Antibody recognition of an ABM domain protein

The target was an ABM domain-containing protein from Alphaproteobacteria, possibly represented here by just one domain. Its binding site was mainly helical, bordered by strand and loop residues, and mixed charged side chains with aromatic and aliphatic ones.

Target sequence: MILIEGTVRIPPANLEKARGVMEQMIRASRAEAGCIDYAYSVDVLDPGLIRVNERWESREALAAHFKTAHMATWRSFFPELGITDRSLRLYEADPEPI

Starting antibody Fv: VH: EVQLQESGPSLVKPSQTLSLTCSVTGDSVTDDLWNWIRKFPGNKLEYMGYIDYDGQTNYNPSLKSRISITRDTSKNQYYLQLNSVTTEDTATYYCARGNIVYSLDYWGQGTTLTVSS VL: DVLMTQTPLSLPVSLGDQASISCRSSQSRSKRNSFNRYEWYLQKPGQSPKLLIYKVSNRFSGVPDRFSGSGSGTDFTLKISRVEAEDLGVYYCFQESLEQFTFGAGTKLELK

This is the structural model for those sequences.
């Protein structure tokens, strides 16, 4: 299983205008083959910090995700939305329940 | 088909800056990972660094003070700059593509660069 | 600081021999990382390096089945079941760990 975790920054004033684009990206990504989970969350202590969490069955599924039209559309909004400071990590691991 | 082609000078003087270009066809430098590798006399390979689809870079720590990798998305090119070169930087320089599945699946033909007075 | 120890550095063979090349990584595998980016490359004379094996044991497209990769932890092996003339050149192991990329020193596969 592939886990992607990390953060991006957005000016808090732009969160409302980003809502529709983020929703479209999340829904399209969750419909992809090999997507286990896909989520963006706003940090409760830092409203300009979006936490990214993704789970994929394989590196091949993740590679296909990077080539999708909805990924290209999402990236095209980054200048307008002021999205910066992408900091993501990839982990290969099997989850254990706590 | 993805193709990469290195270009630049074949000779650079010590203390100068080495600058190389990689021209890419069949893929976009805004997708995937775009790498620089060099091969020294004696067949040792050294991984130098990459620029990713977001324009973020990752450098070999041994080169971090001297290396810069940049791109021009309108020309579909990416670049290597290495400052303060010495004769020990004499090598064949390769550009190469990678992605999340394959680290270096397409390579340029290489360009030999000599650092000499 | 990741080191890749590749052995042997030179491997003289006759055509038809089995060949075996070993690579050891100095970095302990993280409990979260398994079988990430252990790859093998071949550079034939006058050519650029080419990917042979990715993800420890998977053959890249067009690579003959006489090539096989194996290993776990820090120890990895490339085997050639029957060496052909087109297999001659320098073999490199390659690792990505914690966003550091490292080649082995190379093994020159050459005729006796």
């Amino acid at each position: 299983m592939i886990l992607i975790e990390g953060t991006v920054r957005i000016p808090p004033a732009n969160l409302e205008k980003a809502r529709g684009v983020m929703e479209q990206m999340i829904r399209a990504s969750r419909a992809e083959a090999g997507c286990i989970d896909y989520a963006y969350s706003v940090d409760v202590l830092d409203p300009g910090l979006i936490r990214v969490n993704e789970r994929w069955e394989s590196r091949e599924a993740l590679a296909a995700h990077f080539k999708t039209a909805h990924m290209a559309t999402w990236r095209s909004f980054f200048p307008e939305l002021g999205i910066t400071d992408r900091s993501l990590r990839l982990y290969e691991a099997d989850p254990e329940p706590i | 088909e993805v193709q990469l082609q290195e270009s630049g000078p074949s000779l650079v003087k010590p203390s100068q800056t080495l600058s190389l270009t990689c021209s890419v066809t069949g893929d976009s430098v805004t997708d995937d990972l775009w790498n620089w590798i060099r091969k020294f006399p004696g067949n040792k390979l050294e991984y130098m660094g990459y620029i990713d689809y977001d324009g973020q870079t990752n450098y070999n720590p041994s080169l971090k003070s001297r290396i810069s990798i940049t791109r021009d998305t309108s020309k579909n090119q990416y670049y290597l700059q290495l400052n303060s070169v010495t004769t020990e930087d004499t090598a064949t320089y390769y550009c190469a593509r990678g992605n999340i599945v394959y680290s270096l699946d397409y390579w340029g033909q290489g360009t030999t660069l000599t650092v000499s007075s | 600081d990741v080191l890749m120890t590749q052995t042997p550095l030179s491997l003289p063979v006759s055509l038809g021999d089995q060949a075996s090349i070993s690579c050891r990584s100095s970095q302990s595998r993280s409990k979260r990382n398994s079988f990430n980016r252990y790859e093998w490359y071949l550079q034939k004379p006058g050519q650029s390096p080419k990917l042979l094996i990715y993800k420890v044991s998977n053959r890249f497209s067009g690579v003959p089945d006489r090539f096989s990769g194996s290993g776990s932890g820090t120890d990895f092996t490339l085997k050639i079941s029957r060496v052909e003339a087109e297999d001659l050149g320098v073999y490199y192991c390659f690792q990505e760990s914690l966003e550091q990329f490292t080649f082995g020193a190379g093994t020159k596969l050459e005729l006796k």

Numbering is sequential along each chain, with binder residues marked VH or VL and all others belonging to the target. Every structure was modeled, so each effect on binding is a prediction and not a measurement.

At the start, VH Asp27, Asp31 and Asp32 formed salt bridges with target Lys67. CDR-H2 lay against Arg75 and Arg86, and CDR-H3 against the helix around Arg59. Each mutant was built on the incumbent, the best design so far, and compared with it.

1. VH Asp27→Leu/Tyr53→Ser/Val101→Ile ranked lower than the starting design, which remained the incumbent. VH Asp27 had paired with Lys67, VH Tyr53 had rested against Arg75 and Arg86, and VH Val101 had touched Arg59 and Glu60. The mutant could not be placed reliably, so its contacts were unknown. Losing a charge or an aromatic ring could have been costly, but the three swaps could not be judged separately.

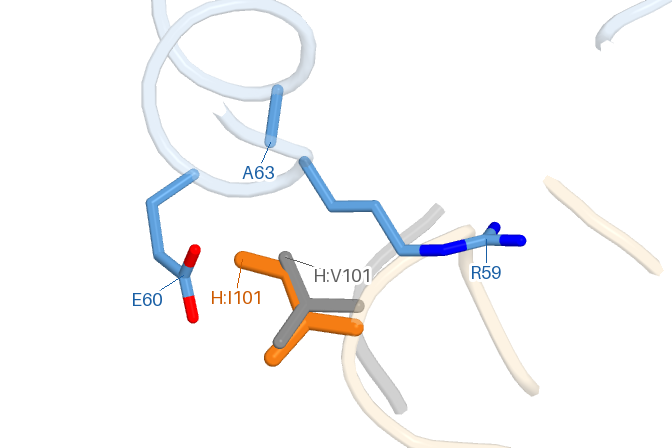
VH Val101→Ile is shown with the old side chain in gray, the new one in orange, and target Arg59, Glu60 and Ala63 in blue. Throughout, dashed lines are the polar contacts of just the one model drawn; only those that persist from model to model count as bonds in the text.

2. VH Asp31→Ser/Asp54→Trp was predicted to bind better and became the incumbent. In CDR-H1, a hydrogen bond from serine replaced one salt bridge to Lys67. In CDR-H2, VH Trp54 gave up the aspartate's salt bridge to Arg86 but still lay against that residue, and also reached Met71, Arg75 and Phe78. Neighboring VH Tyr53 shifted from Arg75 to Phe66. An indole can cover both hydrophobic side chains and the flat faces of arginines, which plausibly outweighed the lost charge pairs, although neither swap was tested alone.

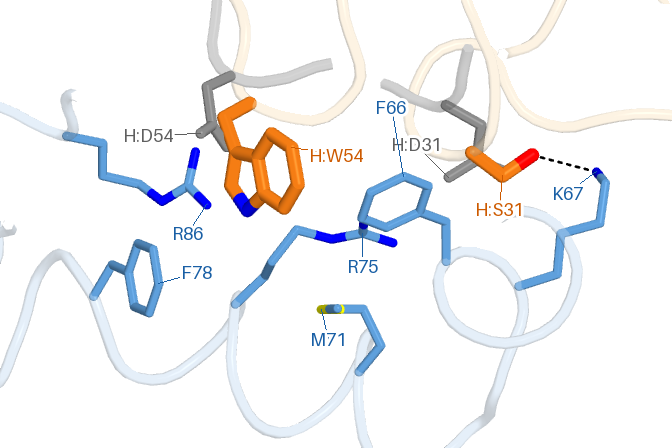
VH Asp31→Ser/Asp54→Trp is shown with target Phe66, Lys67, Met71, Arg75, Phe78 and Arg86.

3. VH Tyr53→Phe/VH Gln56→Trp/VL Arg37→Asp ranked far lower and was discarded. In the incumbent, VH Tyr53 touched Phe66, VH Gln56 hydrogen-bonded to the backbone of Arg86, and VL Arg37 sat near the similarly charged Arg59. Reversing that charge might have seemed favorable, yet no dependable model of the complex emerged. Replacing the glutamine amide with a bulky ring was one possible cause among the three.

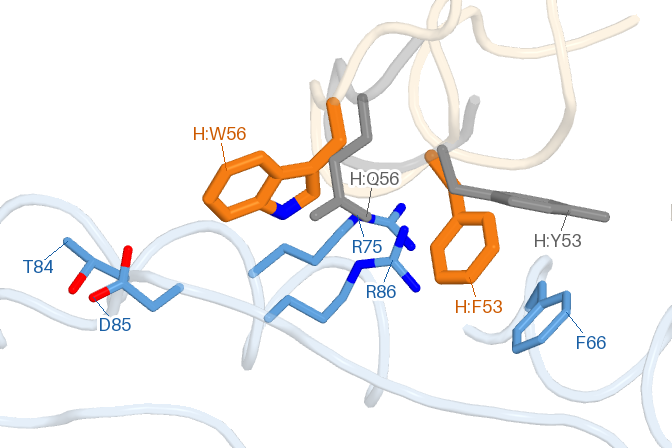
VH Tyr53→Phe/Gln56→Trp appears beside target Phe66, Arg75, Thr84, Asp85 and Arg86.

4. VH Tyr53→Trp was predicted to be neutral, and tyrosine stayed. The larger ring left Phe66 for Arg75, Phe78 and Arg86, while VH Trp54 lost touch with Met71. The second tryptophan apparently redistributed contacts over a surface that its neighbor already occupied, with no net benefit.

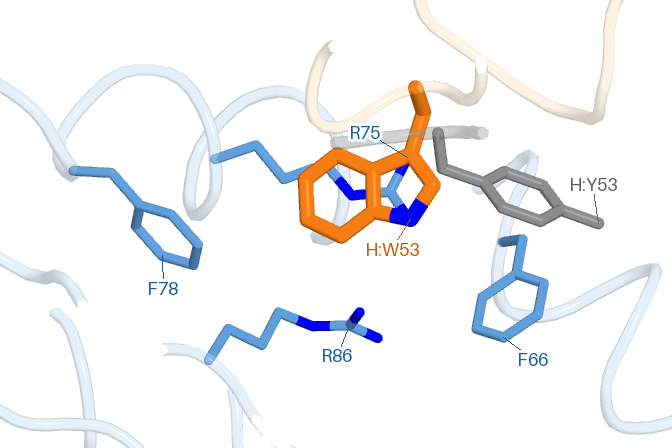
VH Tyr53→Trp is drawn among target Phe66, Arg75, Phe78 and Arg86.

5. VH Ile100→Val ranked higher and was carried forward. This CDR-H3 residue kept its backbone hydrogen bond to Arg59 and its contacts with Arg59, Leu62 and Ala63, but no longer reached Phe66. Valine retains the branched shape of isoleucine with one carbon fewer, and may have fitted more comfortably against the helix. The contacts alone did not explain the gain.

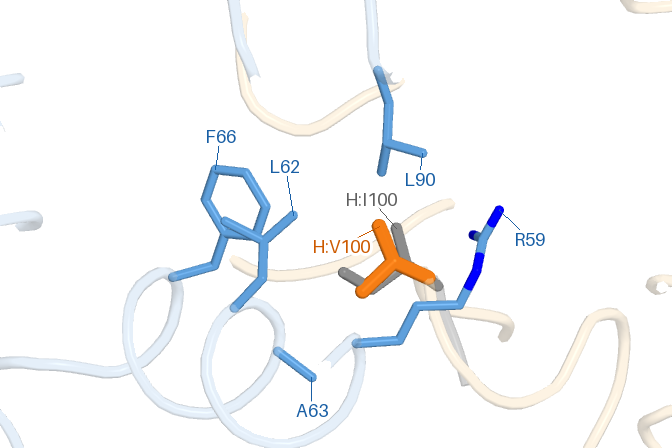
VH Ile100→Val is shown against target Arg59, Leu62, Ala63, Phe66 and Leu90.

6. VH Asp32→Tyr/Asp52→His was predicted to be strongly deleterious, leaving the incumbent in place. Both aspartates had formed salt bridges, VH Asp32 with Lys67 and VH Asp52 with Arg86. The mutant's position on the target was too uncertain to assign new contacts. Exchanging two small anions for larger rings probably weakened the match to these basic residues, though the share of each swap was unknown.

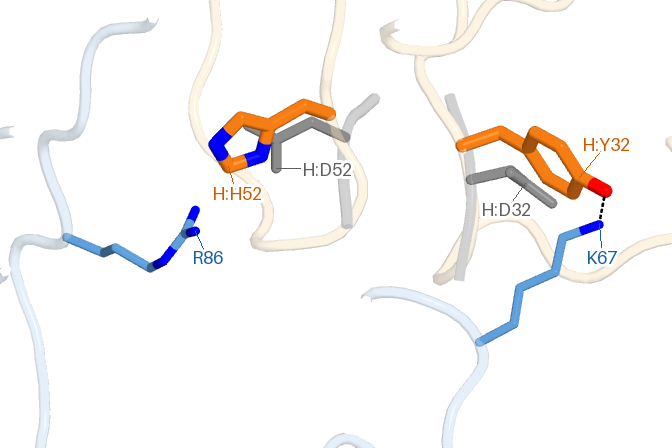
VH Asp32→Tyr/Asp52→His appears with target Lys67 and Arg86.

7. With VH Thr30→Val, predicted binding improved, and the mutant took over as incumbent. The backbone hydrogen bond from this CDR-H1 position to Arg75 survived, and valine added side-chain packing against the same arginine. Putting a methyl in place of a hydroxyl likely suited the nonpolar stem of Arg75 while barely changing size. A salt bridge also appeared elsewhere, between VL Lys55 and target Glu92, and may have contributed.

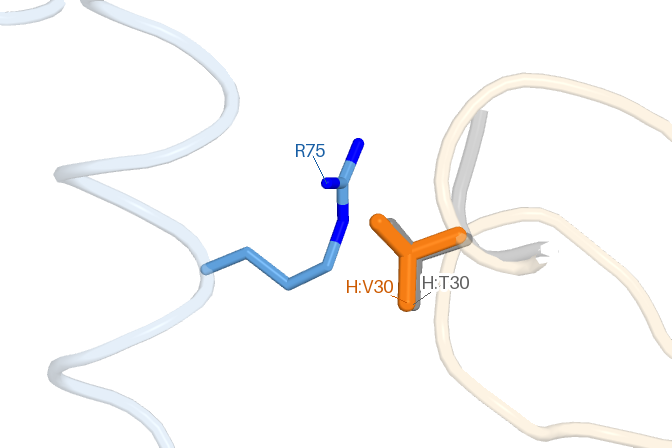
VH Thr30→Val is drawn next to target Arg75.

8. VH Trp34→Phe/VH Val101→Ile/VL Ser97→Ile ranked higher, and all three swaps were kept. VH Ile101 lay against Arg59 and Glu60, just as valine had, while neither of the other positions touched the target consistently before or after. Fuller packing in CDR-H3 or better support for the loops could have been responsible, but the contacts did not single out a cause. The same isoleucine had been part of the lower-ranking first mutant, a reminder that a combined result is no verdict on each swap.

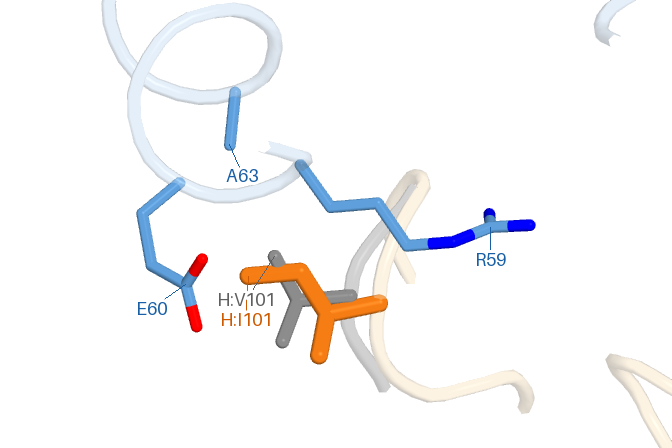
VH Val101→Ile is shown beside target Arg59, Glu60 and Ala63.

9. VH Tyr53→Leu/VL Asn36→Asp was predicted to bind worse and was not retained. Leucine still met Phe66, but the light-chain swap turned an amide that only grazed Arg59 and Glu92 into a negative charge near Glu92. VH Ser31 also lost its hold on Lys67, VH Trp54 traded Leu88 for Met71, and VH Val100 picked up Phe66. Charge repulsion, loss of the aromatic ring, or both could account for the decline.

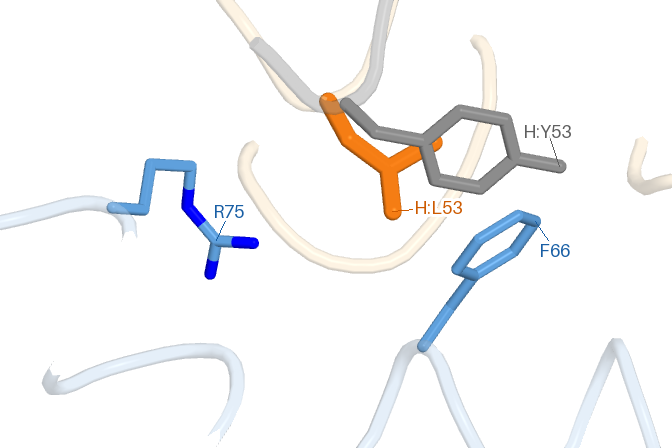
VH Tyr53→Leu appears with target Phe66 and Arg75.

10. VH Trp54→Val/Val100→Ile ranked far below the incumbent and was dropped. Tryptophan had spanned Phe66, Arg75, Phe78, Arg86 and Leu88, whereas valine missed Phe66 and Leu88. The restored isoleucine kept the existing contacts and added Leu90. Elsewhere, VH Tyr53 gained Arg75 and VH Ser31 lost its hydrogen bond to Lys67. Isoleucine had already ranked below valine at VH position 100, so both swaps may have hurt.

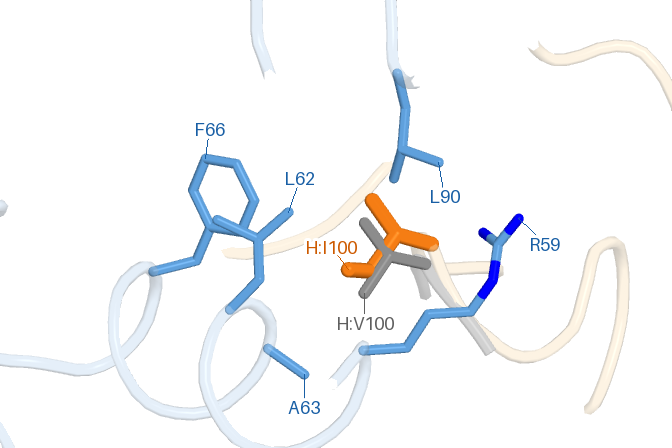
VH Val100→Ile is drawn against target Arg59, Leu62, Ala63, Phe66 and Leu90.

11. For VH Ser31→Leu/Trp54→Val/Val100→Arg, much worse binding was predicted, and the incumbent stood. The swaps removed the hydroxyl that had bonded to Lys67, shrank the broad aromatic contact in CDR-H2, and put a long cation where valine had nestled against Arg59, Leu62 and Ala63. Each was a plausible liability, but the model gave no trustworthy arrangement in which to examine them.

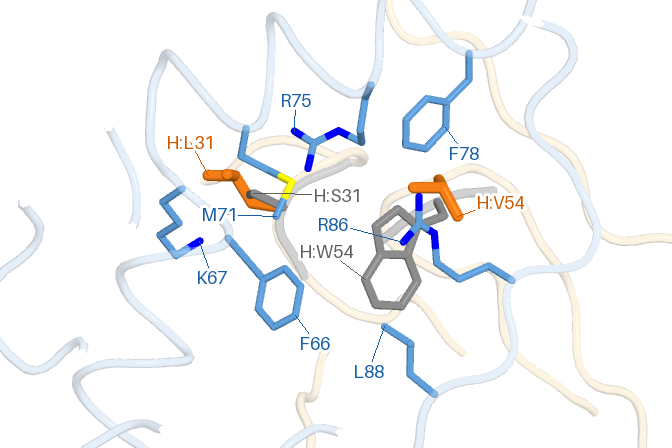
VH Ser31→Leu/Trp54→Val is overlaid on the earlier design's pose, with target Phe66, Lys67, Met71, Arg75, Phe78, Arg86 and Leu88.

12. VH Gln56→Trp/Arg97→Trp ranked far lower and was set aside. VH Gln56 had lain against Arg86 and bonded to its backbone, while VH Arg97, at the base of CDR-H3, had been close to Lys67. How the mutant would sit on the target remained unresolved. Both mutants carrying VH Trp56 had now fared badly, which suggested a preference for glutamine, although other swaps accompanied it each time.

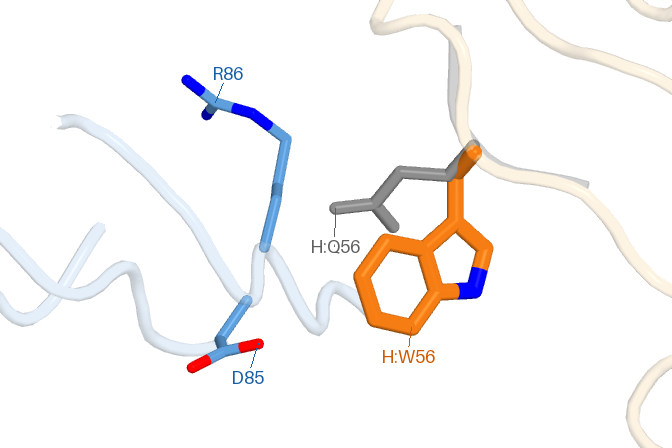
VH Gln56→Trp is superimposed on the earlier design's pose beside target Asp85 and Arg86.

13. On its own, VH Arg97→Ile was predicted to be strongly deleterious, so arginine was retained. The swap removed a positive charge near Lys67, and isoleucine made no lasting contact with the target. Despite that apparent relief, Lys67 lost both its salt bridge to VH Asp27 and its contacts with VH Ser31. New packing elsewhere against Phe66 and Arg75 did not compensate. The arginine may have organized the acidic CDR-H1 loop, a role worth more than any repulsion it caused.

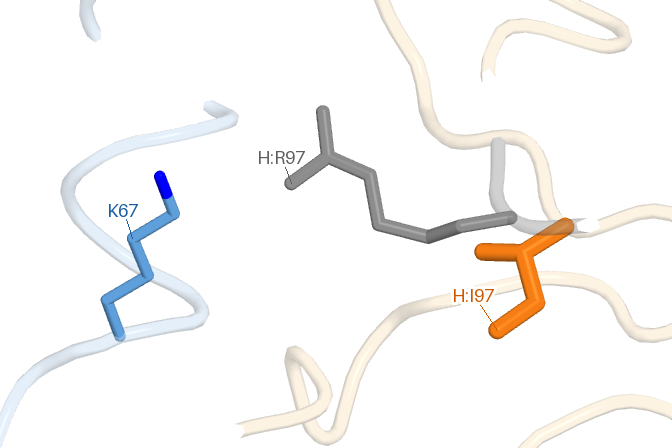
VH Arg97→Ile is shown with target Lys67.

14. VH Tyr53→Asn ranked lower and left the incumbent unchanged. Asparagine made a backbone hydrogen bond to Arg75 but gave up the ring's contact with Phe66, which VH Val100 now touched. VH Trp54 lost Arg75 and Leu88, and VH Ser31 no longer packed against Lys67. Together with the neutral tryptophan swap, this suggested that a large aromatic residue here helped to seat its neighbors.

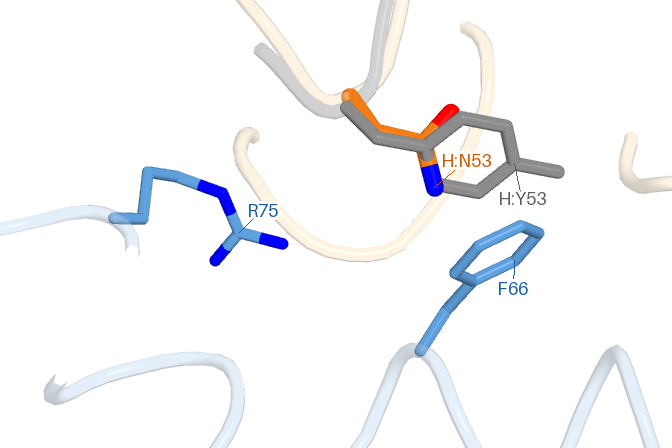
VH Tyr53→Asn appears beside target Phe66 and Arg75.

15. VH Ile101→Arg was predicted to bind worse and was not adopted. Arginine preserved the packing against Arg59 and Glu60 and even added a salt bridge to Glu60, so the contacts offered no direct explanation. The cost of desolvating and ordering a flexible cation, especially near Arg59, may have exceeded the value of the new pair.

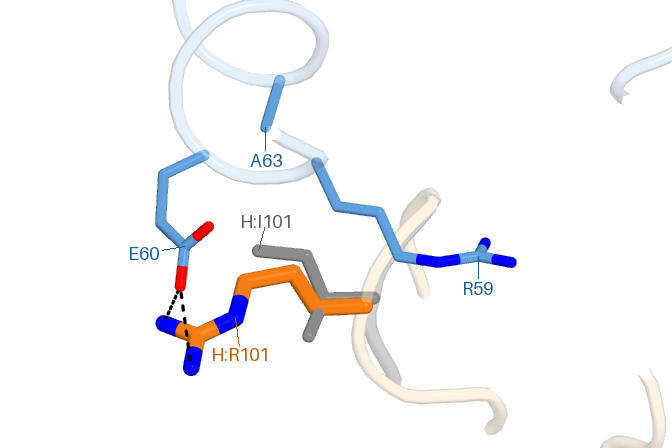
VH Ile101→Arg is drawn with target Arg59, Glu60 and Ala63.

The best design overall was mutant 8, which ranked far higher than the start and had a confidently modeled interface. It carried VH Thr30→Val/Asp31→Ser/Trp34→Phe/Asp54→Trp/Ile100→Val/Val101→Ile and VL Ser97→Ile.

Final sequence: VH: EVQLQESGPSLVKPSQTLSLTCSVTGDSVVSDLFNWIRKFPGNKLEYMGYIDYWGQTNYNPSLKSRISITRDTSKNQYYLQLNSVTTEDTATYYCARGNVIYSLDYWGQGTTLTVSS VL: DVLMTQTPLSLPVSLGDQASISCRSSQSRSKRNSFNRYEWYLQKPGQSPKLLIYKVSNRFSGVPDRFSGSGSGTDFTLKISRVEAEDLGVYYCFQEILEQFTFGAGTKLELK

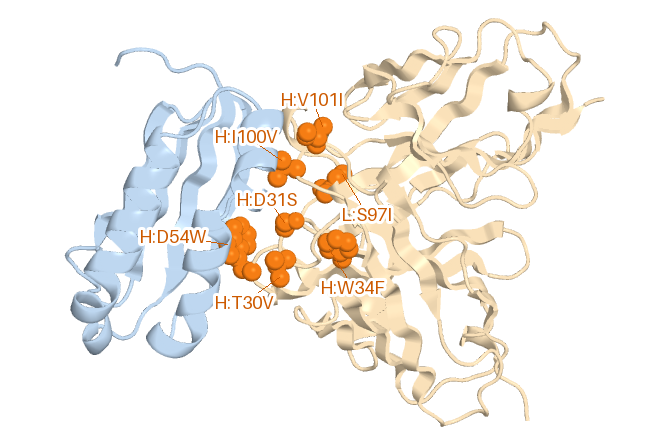
The whole final complex is shown with the target in pale blue, the binder in pale orange, and side chains that differ from the start as orange spheres.

The predictions favored an interface carried mainly by the heavy chain. Target Lys67 was best served by acidic and small polar partners, VH Asp27, Ser31 and Asp32, with VH Arg97 kept nearby. The surface formed by target Phe66, Arg75, Phe78, Arg86 and Leu88 suited the broad ring of VH Trp54, flanked by a large aromatic at VH position 53, a small hydrophobe at VH position 30, and VH Gln56 bonding to the target backbone. The helix at Arg59 suited branched aliphatic residues, VH Val100 and VH Ile101, while VL Lys55 supplied a salt bridge to Glu92.

The predictions argued directly against asparagine at VH position 53, isoleucine at VH position 97 and arginine at VH position 101. With less certainty, because the swaps came in groups, they also disfavored shrinking VH Trp54, enlarging VH Gln56, removing VH Asp32 and Asp52, or placing an acid near target Glu92. On this charged site, well-fitted packing was often a better guide to predicted binding than adding a salt bridge or removing an apparent repulsion.